Reshaping a nanobody against a lactococcal DUF6711 protein

An arginine, long and positively charged, sits on a helix of the target, a DUF6711 family protein from Lactococcus lactis subsp. cremoris. Nearby strands offer hydrophobic side chains and backbone groups to the binder, a nanobody. All structures here are models, and every effect on binding is an estimate that no experiment has tested.

Target sequence: MCVYFYSIAPVIAQKTKLDIKWGPLSDSEVADILQRINQPFFVVIYPDPQIGRQRSKTFYAGDSTMPSYSWNDKFKAMKWENLSVNLIEK

Starting nanobody: QVQLVESGGGLVQPGGSLRLSCAASGFTISNYLTGWFRQDPGKEREFVAALTANEGYPAYADSVKGRFTISRDNAKNTLYLQMNNPKPEDTAVYYCARDSSNLLILNANTIDYWGQGTQVTVSS

Backbone model:
């Protein structure tokens, strides 16, 4: 499973925002991700370039995109595409 | 047959220390995101700490940062939680857990195997 962190920045001086996009996902992978963020707050482990290592903080989900379901020639299978989520530090 | 067996729970005084152990069998502990959750009666299980697969980077709930340390011993296939300076609000049943998919978003509902739990009581 590929996870891409495209942006890590404070929203207001003391809060982190993460924008996460995933590559092509199976049915079970999409369900797993959506179940994990289907709660008010959750802990996320992410690489933080300001400290040069992984760290964790508590987030809530802001905006997300509806993934699309289509044939993927590379995997020779139907895949969910373009799931993305904005996470905002609590 | 995956199993997680906790030990080391008990009564501890505030400011003391306690170490929980979780012996894993049926899988190699370093191949999975594993961690500790805790639960008060009538409440949902709450994240405490986890180690990532492979390199073993730790994550902690805000309420325990600086006081608890998670670690593992790959040769013994065992996960540990060192609880320093425990507070009465740390009283709970502590569960060892294996995450189903090694995703870095931590949620009790995506745990595929739980231990039976060990009671930790911090005297008030």
């Amino acid at each position: 499973m590929c996870v891409y962190f495209y942006s890590i920045a404070p929203v207001i001086a003391q809060k982190t925002k993460l924008d996460i996009k995933w590559g092509p996902l199976s049915d079970s992978e999409v369900a797993d991700i959506l179940q994990r963020i289907n709660q008010p707050f959750f802990v996320v482990i992410y690489p933080d370039p300001q400290i040069g290592r992984q760290r964790s903080k508590t987030f809530y989900a802001g905006d997300s995109t509806m993934p699309s379901y289509s044939w993927n020639d590379k995997f020779k299978a139907m895949k969910w595409e373009n799931l993305s989520v904005n996470l905002i530090e609590k | 047959q995956v199993q997680l067996v906790e030990s080391g729970g008990g009564l501890v005084q505030p400011g003391g220390s306690l170490r929980l152990s979780c012996a894993a069998s049926g899988f190699t502990i370093s191949n999975y995101l594993t961690g500790w959750f805790r639960q008060d009666p009538g409440k949902e299980r709450e994240f405490v700490a986890a180690l990532t697969a492979n390199e073993g980077y730790p994550a902690y709930a805000d309420s325990v940062k600086g006081r608890f340390t998670i670690s593992r011993d790959n040769a013994k296939n065992t996960l540990y939680l060192q609880m320093n300076n425990p507070k009465p609000e740390d009283t709970a049943v502590y569960y060892c857990a294996r995450d189903s998919s090694n995703l870095l978003i931590l949620n009790a509902n995506t745990i595929d195997y739980w231990g039976q739990g060990t009671q930790v009581t911090v005297s008030s």

Numbering is sequential along each chain and follows no antibody scheme. Substitutions are always in the nanobody, and the residues they touch belong to the target. Each trial modifies the incumbent, the best design so far.

Trial 1 makes Y57->K/N107->S, in CDR2 and CDR3. The starting nanobody has no reliable placement on the target, so the old residues have no assignable contacts. The predicted effect is strongly positive, and this variant becomes the incumbent. K57 rests against target Q54, while S107 hydrogen-bonds to Q39 and touches F42. Serine may suit that mixed polar and aromatic spot, but the two contributions cannot be separated.

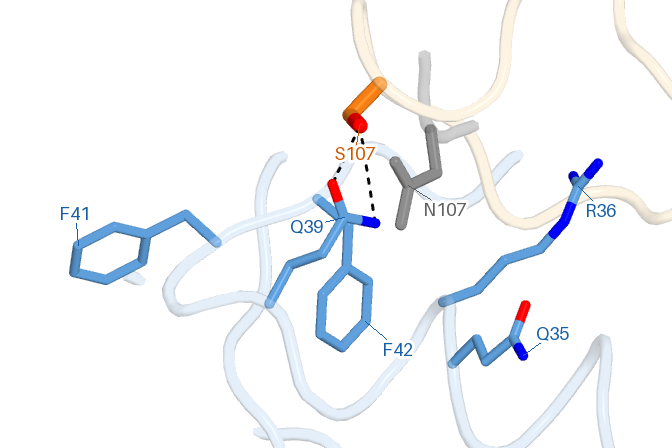
N107->S beside target Q39 and F42, with the old side chain gray, the new one orange and target residues blue. Here and below, any dashes link polar atoms that lie close in one sampled model; the discussion ignores those that don't recur across predictions.

Trial 2 tests L33->Y in CDR1, where leucine only grazes target I45. The change is computed to be highly unfavorable, and the model no longer settles on a binding mode. The larger ring may lack room among its present neighbors.

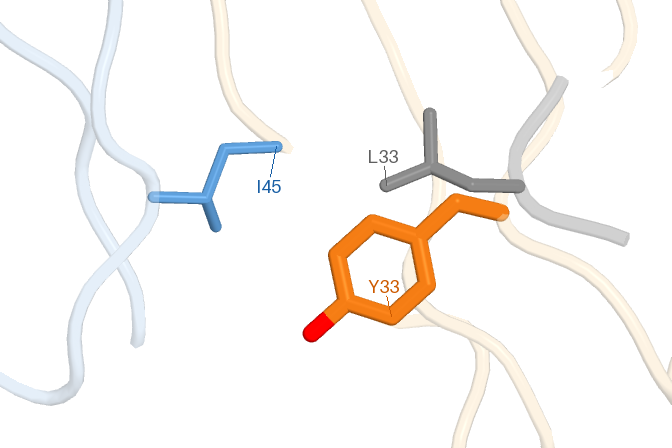
L33->Y near target I45.

Trial 3 introduces L104->W in CDR3. Leucine lies against target I45, and their backbones share a hydrogen bond. The variant comes out behind in the prediction. Tryptophan keeps both interactions and reaches F5, but nanobody D62 loses its salt bridges to target R55 and K57. Added bulk may shift the binder, costing more elsewhere than it gains locally.

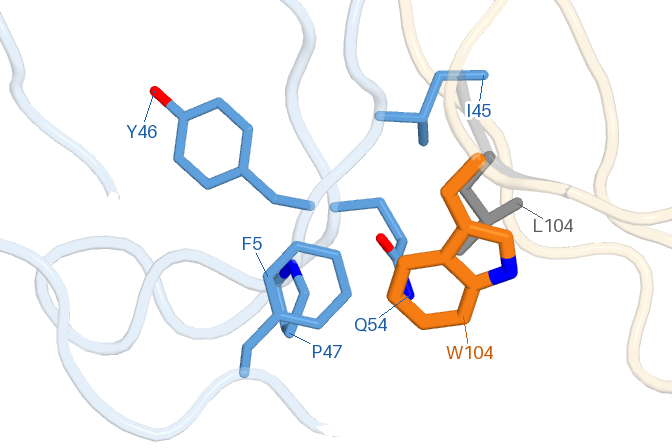
L104->W with target F5 and I45.

Trial 4 combines L33->P/K57->N/S107->T/T110->S. The old residues respectively brush target I45, touch Q54, engage Q39 and F42, and lean on R36, the helical arginine. This is a much poorer predicted binder, with no dependable placement. Proline could distort CDR1, though any of the substitutions may be responsible.

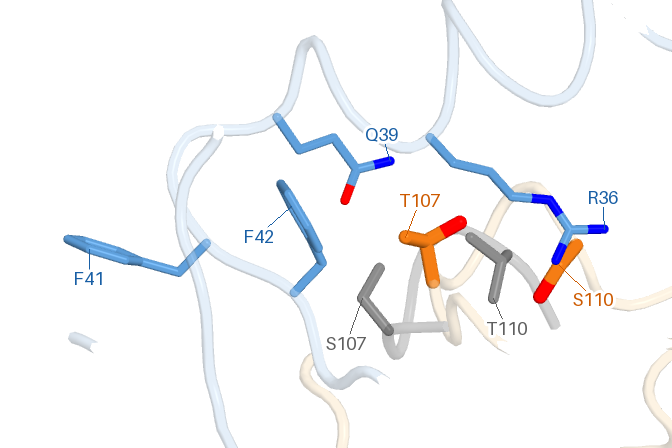
S107->T and T110->S near target R36, Q39 and F42.

Trial 5 pairs L104->G/N109->D, altering the leucine on target I45 and a CDR3 asparagine that hydrogen-bonds to Q39. Predicted binding is essentially unchanged, so the incumbent stays. Glycine retains the backbone bond to I45, aspartate hardly reaches Q39, and nanobody I105 gains contact with target V44. The backbone at 104 seems to matter more than the leucine side chain.

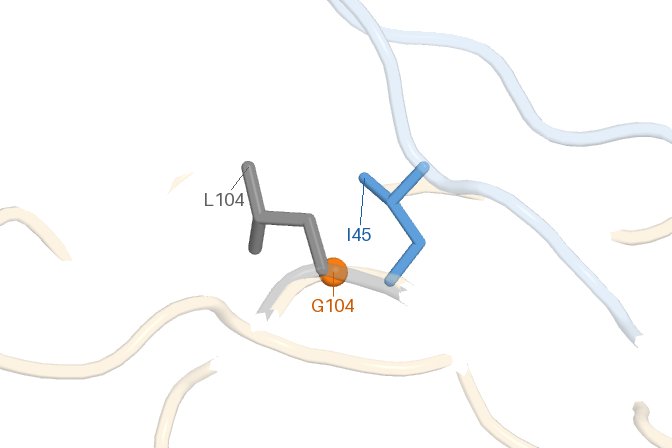
L104->G beside target I45.

Trial 6 tries L33->Y/L103->S. The first leucine skims target I45, and the second, in CDR3, lies across helix residues D32, I33 and R36. The pair is predicted to impair binding severely, leaving the complex ill-defined. Tyrosine did the same alone, so this says little about serine.

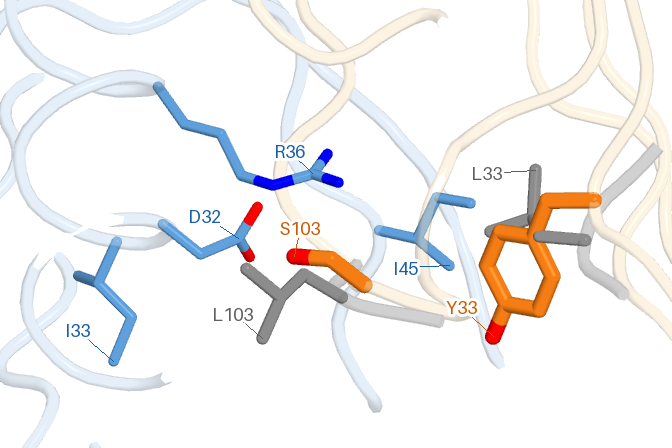
L103->S and L33->Y with target D32, I33, R36 and I45.

Trial 7 isolates L103->S, replacing that same leucine on the helix. It is computed to be favorable and is carried forward. Serine touches only target R36. A small polar group plausibly suits the charged surroundings of D32 and R36 better than a hydrocarbon does, even with less contact.

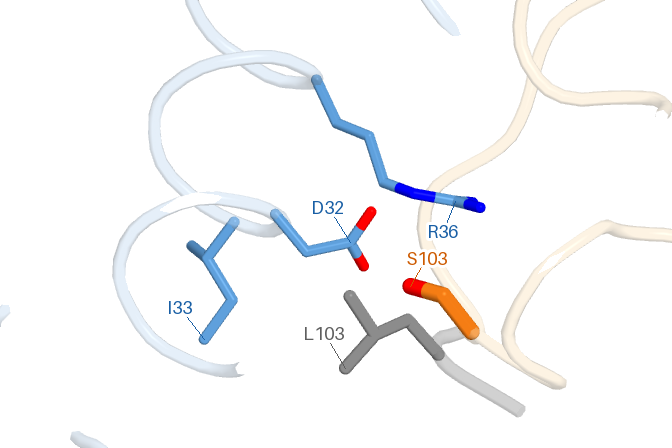
L103->S facing target D32, I33 and R36.

Trial 8 makes A59->Q/N109->G. The CDR2 alanine sits against target I45, and the asparagine bonds to Q39. The predicted effect is strongly negative. Glutamine touches I45 and Q54, while glycine only skims Q35. Nanobody S107 and T110 gain interactions, but I105 leaves target W22, L106 leaves I45, and D62 loses its salt bridge to target K57. The longer side chain at 59 may dislodge the hydrophobic contacts, although a more flexible CDR3 could too.

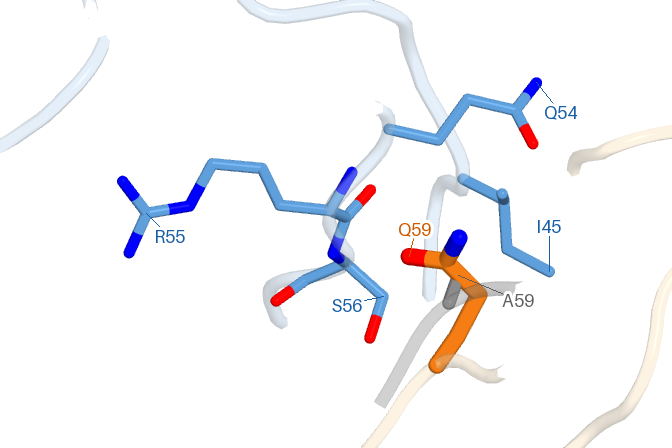
A59->Q among target I45, Q54, R55 and S56.

Trial 9 tests N109->D alone, at the hydrogen bond to target Q39. The prediction is about level, and the incumbent is kept. Aspartate makes only marginal contact with Q39, suggesting that this bond contributes little.

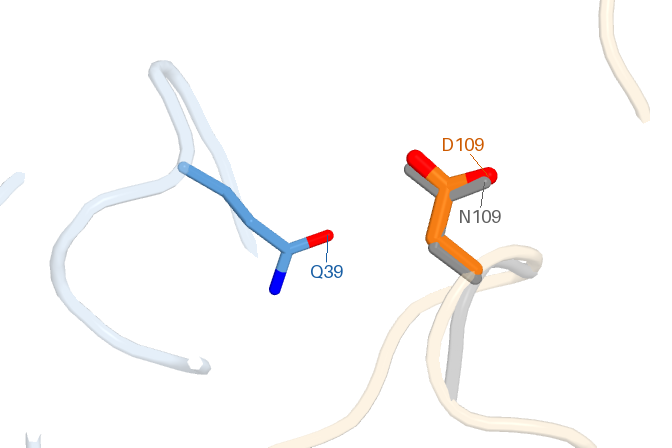
N109->D near target Q39.

Trial 10 makes I105->L in CDR3. Isoleucine nestles among target W22, R36, I37 and F42, with a backbone hydrogen bond to R36. The swap is predicted to impair binding. Leucine preserves most of this but trades I37 for V44. Since the two are isomers, the pocket probably discriminates by shape, preferring a branch close to the backbone.

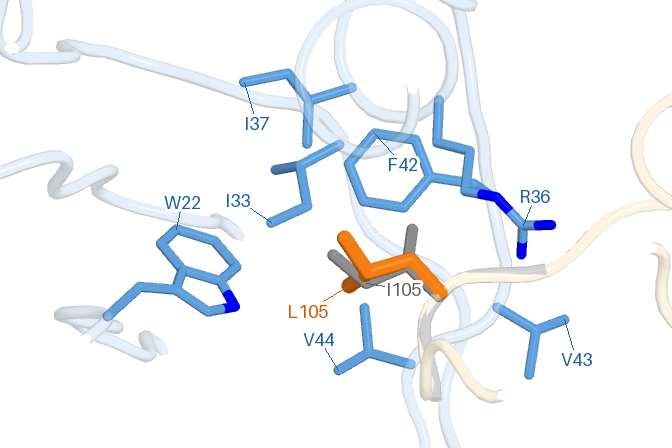
I105->L amid target W22, R36, I37, F42 and V44.

Trial 11 joins L33->Y/N109->D, changing the light touch on target I45 and the bond to Q39. It comes out far behind in the prediction, without a stable docking arrangement. Aspartate alone was neutral, which again points to tyrosine in these surroundings.

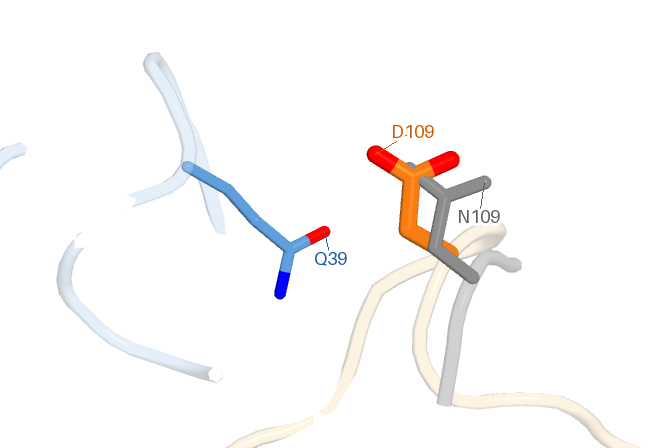
N109->D shown with target Q39.

Trial 12 applies L33->I/L104->I/I105->L/S107->V. Both leucines border target I45, the isoleucine fills the pocket by W22, and the serine bonds to Q39. The set is computed to be very unfavorable, and its placement is uncertain. It includes the already costly leucine at 105 and removes a hydroxyl, so conservative-looking losses may accumulate.

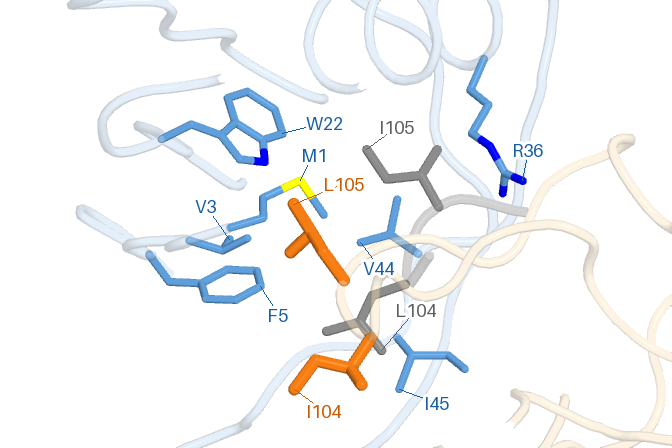
I105->L and L104->I overlaid on the incumbent's pose, near target W22, R36, V44 and I45.

Trial 13 brings A59->E/D99->E/L104->Y/N109->S. A59 and L104 flank target I45, D99 in CDR3 forms a salt bridge with R36, and N109 bonds to Q39. The result is a far poorer predicted binder that finds no convincing orientation. Enlarging both 59 and 104 may crowd I45, and glutamate could misplace the charge meant for R36.

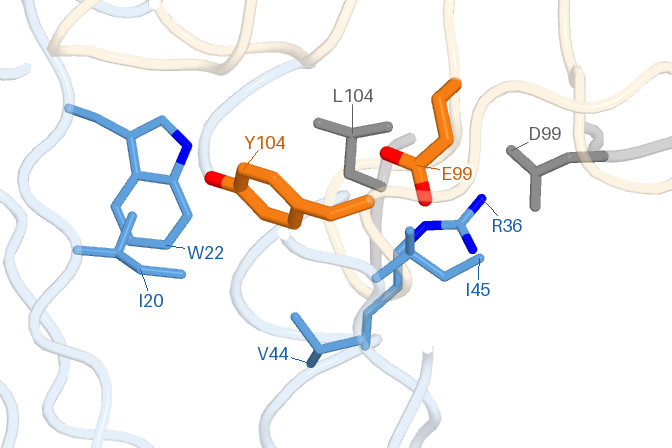
L104->Y and D99->E with target W22, R36 and I45.

Trial 14 makes T52->I/S100->A/L104->S/L106->P. T52 in CDR2 brushes target Q54, and S100 hydrogen-bonds to R36. The two leucines touch I45 and pair their backbones with I45 and V43, respectively. The predicted effect is sharply negative, with no trustworthy complex. Proline lacks an amide hydrogen and could break the strand pairing, while alanine forfeits a hydroxyl for R36. Neither is tested alone.

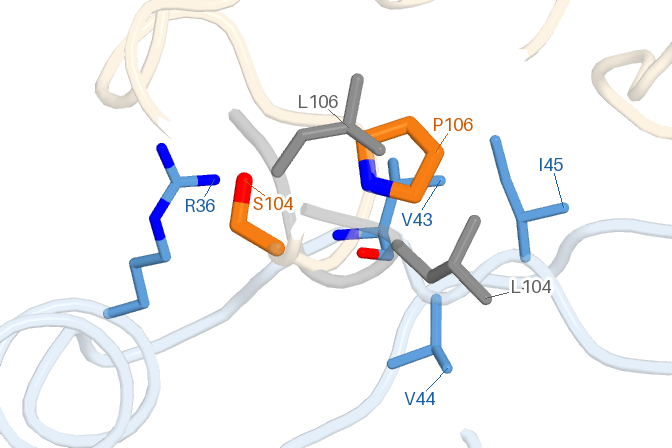
L106->P and L104->S overlaid on the incumbent's pose, near target V43, V44 and I45.

Trial 15 combines N31->T/L33->Y/L104->G/N109->D. N31 in CDR1 has no persistent contact, L33 grazes target I45, L104 packs and pairs with I45, and N109 bonds to Q39. The combination is predicted to improve binding and becomes the incumbent. Y33 now lies against I45, G104 keeps the backbone bond, T31 remains without a steady partner, and D109 scarcely meets Q39. Nanobody F47, T52 and S103 gain contacts with target S56, Q54 and M1, while D62 loses its bridge to R55.

Every earlier tyrosine at 33 shared the interface with L104, so glycine may clear the space the ring needs. That remains an inference, since T31 is also new.

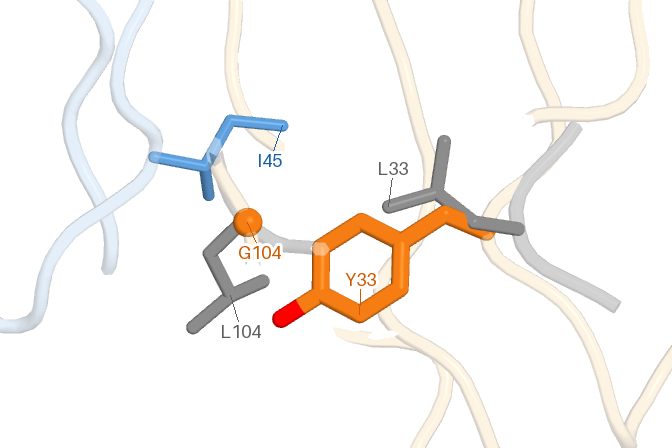
L104->G and L33->Y around target I45.

Trial 16 tries Y33->H/P58->E/S103->T/T110->V. Y33 rests on target I45, P58 in CDR2 skims Q54, S103 touches M1 and hydrogen-bonds to R36, and T110 leans on R36. Binding is computed to be much weaker, and the orientation becomes unclear. A smaller, more polar ring at I45 or altered surroundings for R36 could each contribute.

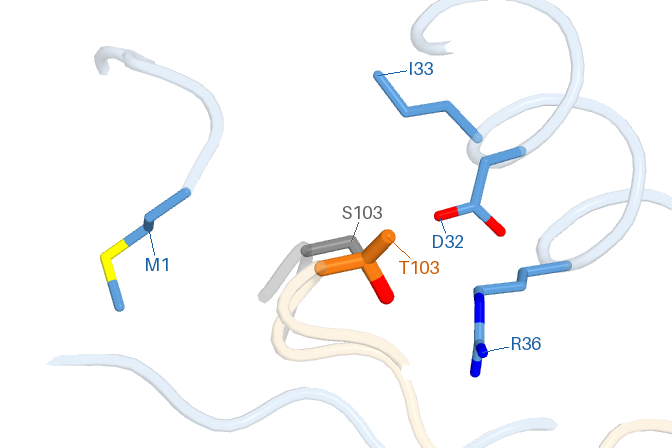
S103->T near target M1, D32, I33 and R36.

Trial 17 introduces Y33->R/A50->G/T52->Y/L106->D. Y33 and L106 contact target I45, A50 in CDR2 just reaches it, and T52 touches Q54. L106 also pairs with the V43 backbone. The variant falls far behind in the prediction and has no well-defined binding mode. Placing charges against hydrophobic I45 is a likely cost, though the other substitutions may add to it.

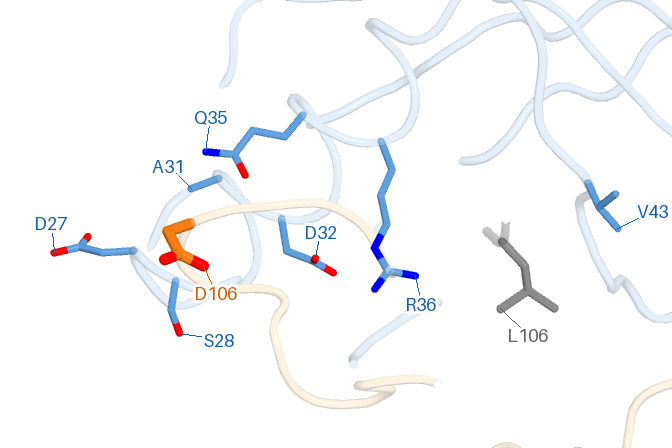
L106->D overlaid on the incumbent's pose, with target D32, R36 and V43.

Trial 18 makes K57->Y/S103->L/S107->N/D109->N, all starting residues. The lysine touches target Q54, S103 engages M1 and R36, S107 bonds to Q39, and D109 grazes Q39. The predicted effect is heavily negative. Y57 spreads over I45, Q54 and R55 and bonds to the S56 backbone. L103 touches R36 without a hydrogen bond, N107 bonds to the backbone of Q35 and R36, and N109 meets Q35. Meanwhile nanobody Y33 leaves I45 and F47 leaves S56. The new contacts seem to come with a less suitable fit, consistent with trials 1 and 7.

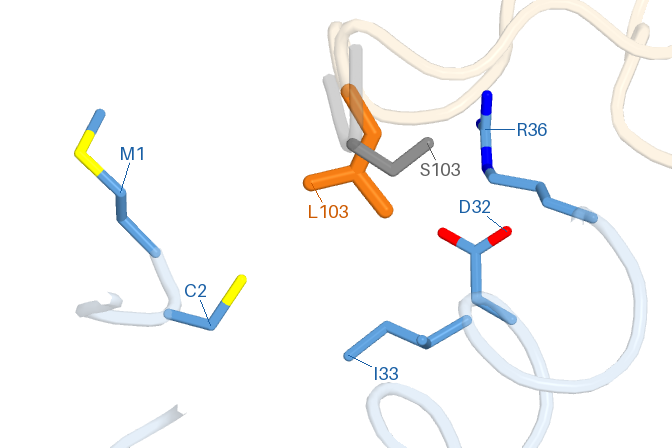
S103->L beside target M1, D32, I33 and R36.

The best design is that of trial 15, carrying N31->T/L33->Y/Y57->K/L103->S/L104->G/N107->S/N109->D. It is a far better predicted binder than the start, with a confidently modeled interface.

Final nanobody: QVQLVESGGGLVQPGGSLRLSCAASGFTISTYYTGWFRQDPGKEREFVAALTANEGKPAYADSVKGRFTISRDNAKNTLYLQMNNPKPEDTAVYYCARDSSNSGILSADTIDYWGQGTQVTVSS

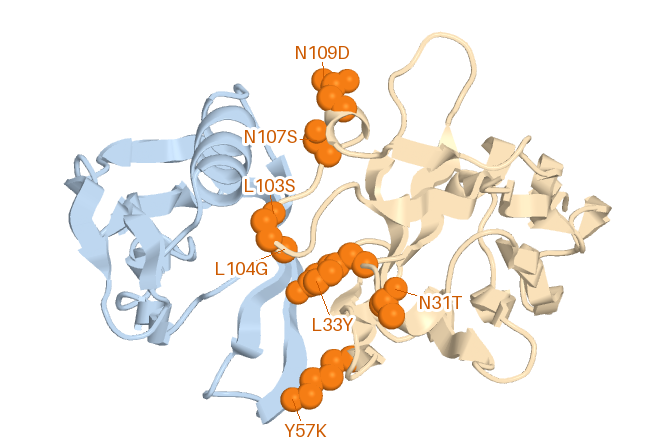
The final complex, with the target pale blue, the nanobody pale orange and side chains that differ from the start as orange spheres.

The predictions favor a binder that surrounds target R36 with small polar side chains: nanobody D99 supplies a salt bridge, and S100, S101 and S103 supply hydrogen bonds. Beside these, isoleucine at 105 suits the pocket of target W22, I37 and F42, while the backbones at 104 and 106 pair with target I45 and V43. I45 is best covered by nanobody Y33, A59 and L106, with tyrosine favored only in a design that also has glycine at 104. Lysine at 57 and serine at 107 are favored together, and 109 accepts asparagine or aspartate.

The models discourage tryptophan at 104, leucine at 103 or 105, and tyrosine at 33 alongside L104. Less certainly, because those substitutions came in groups, they argue against larger residues at 59, charges facing target I45, and proline at 106.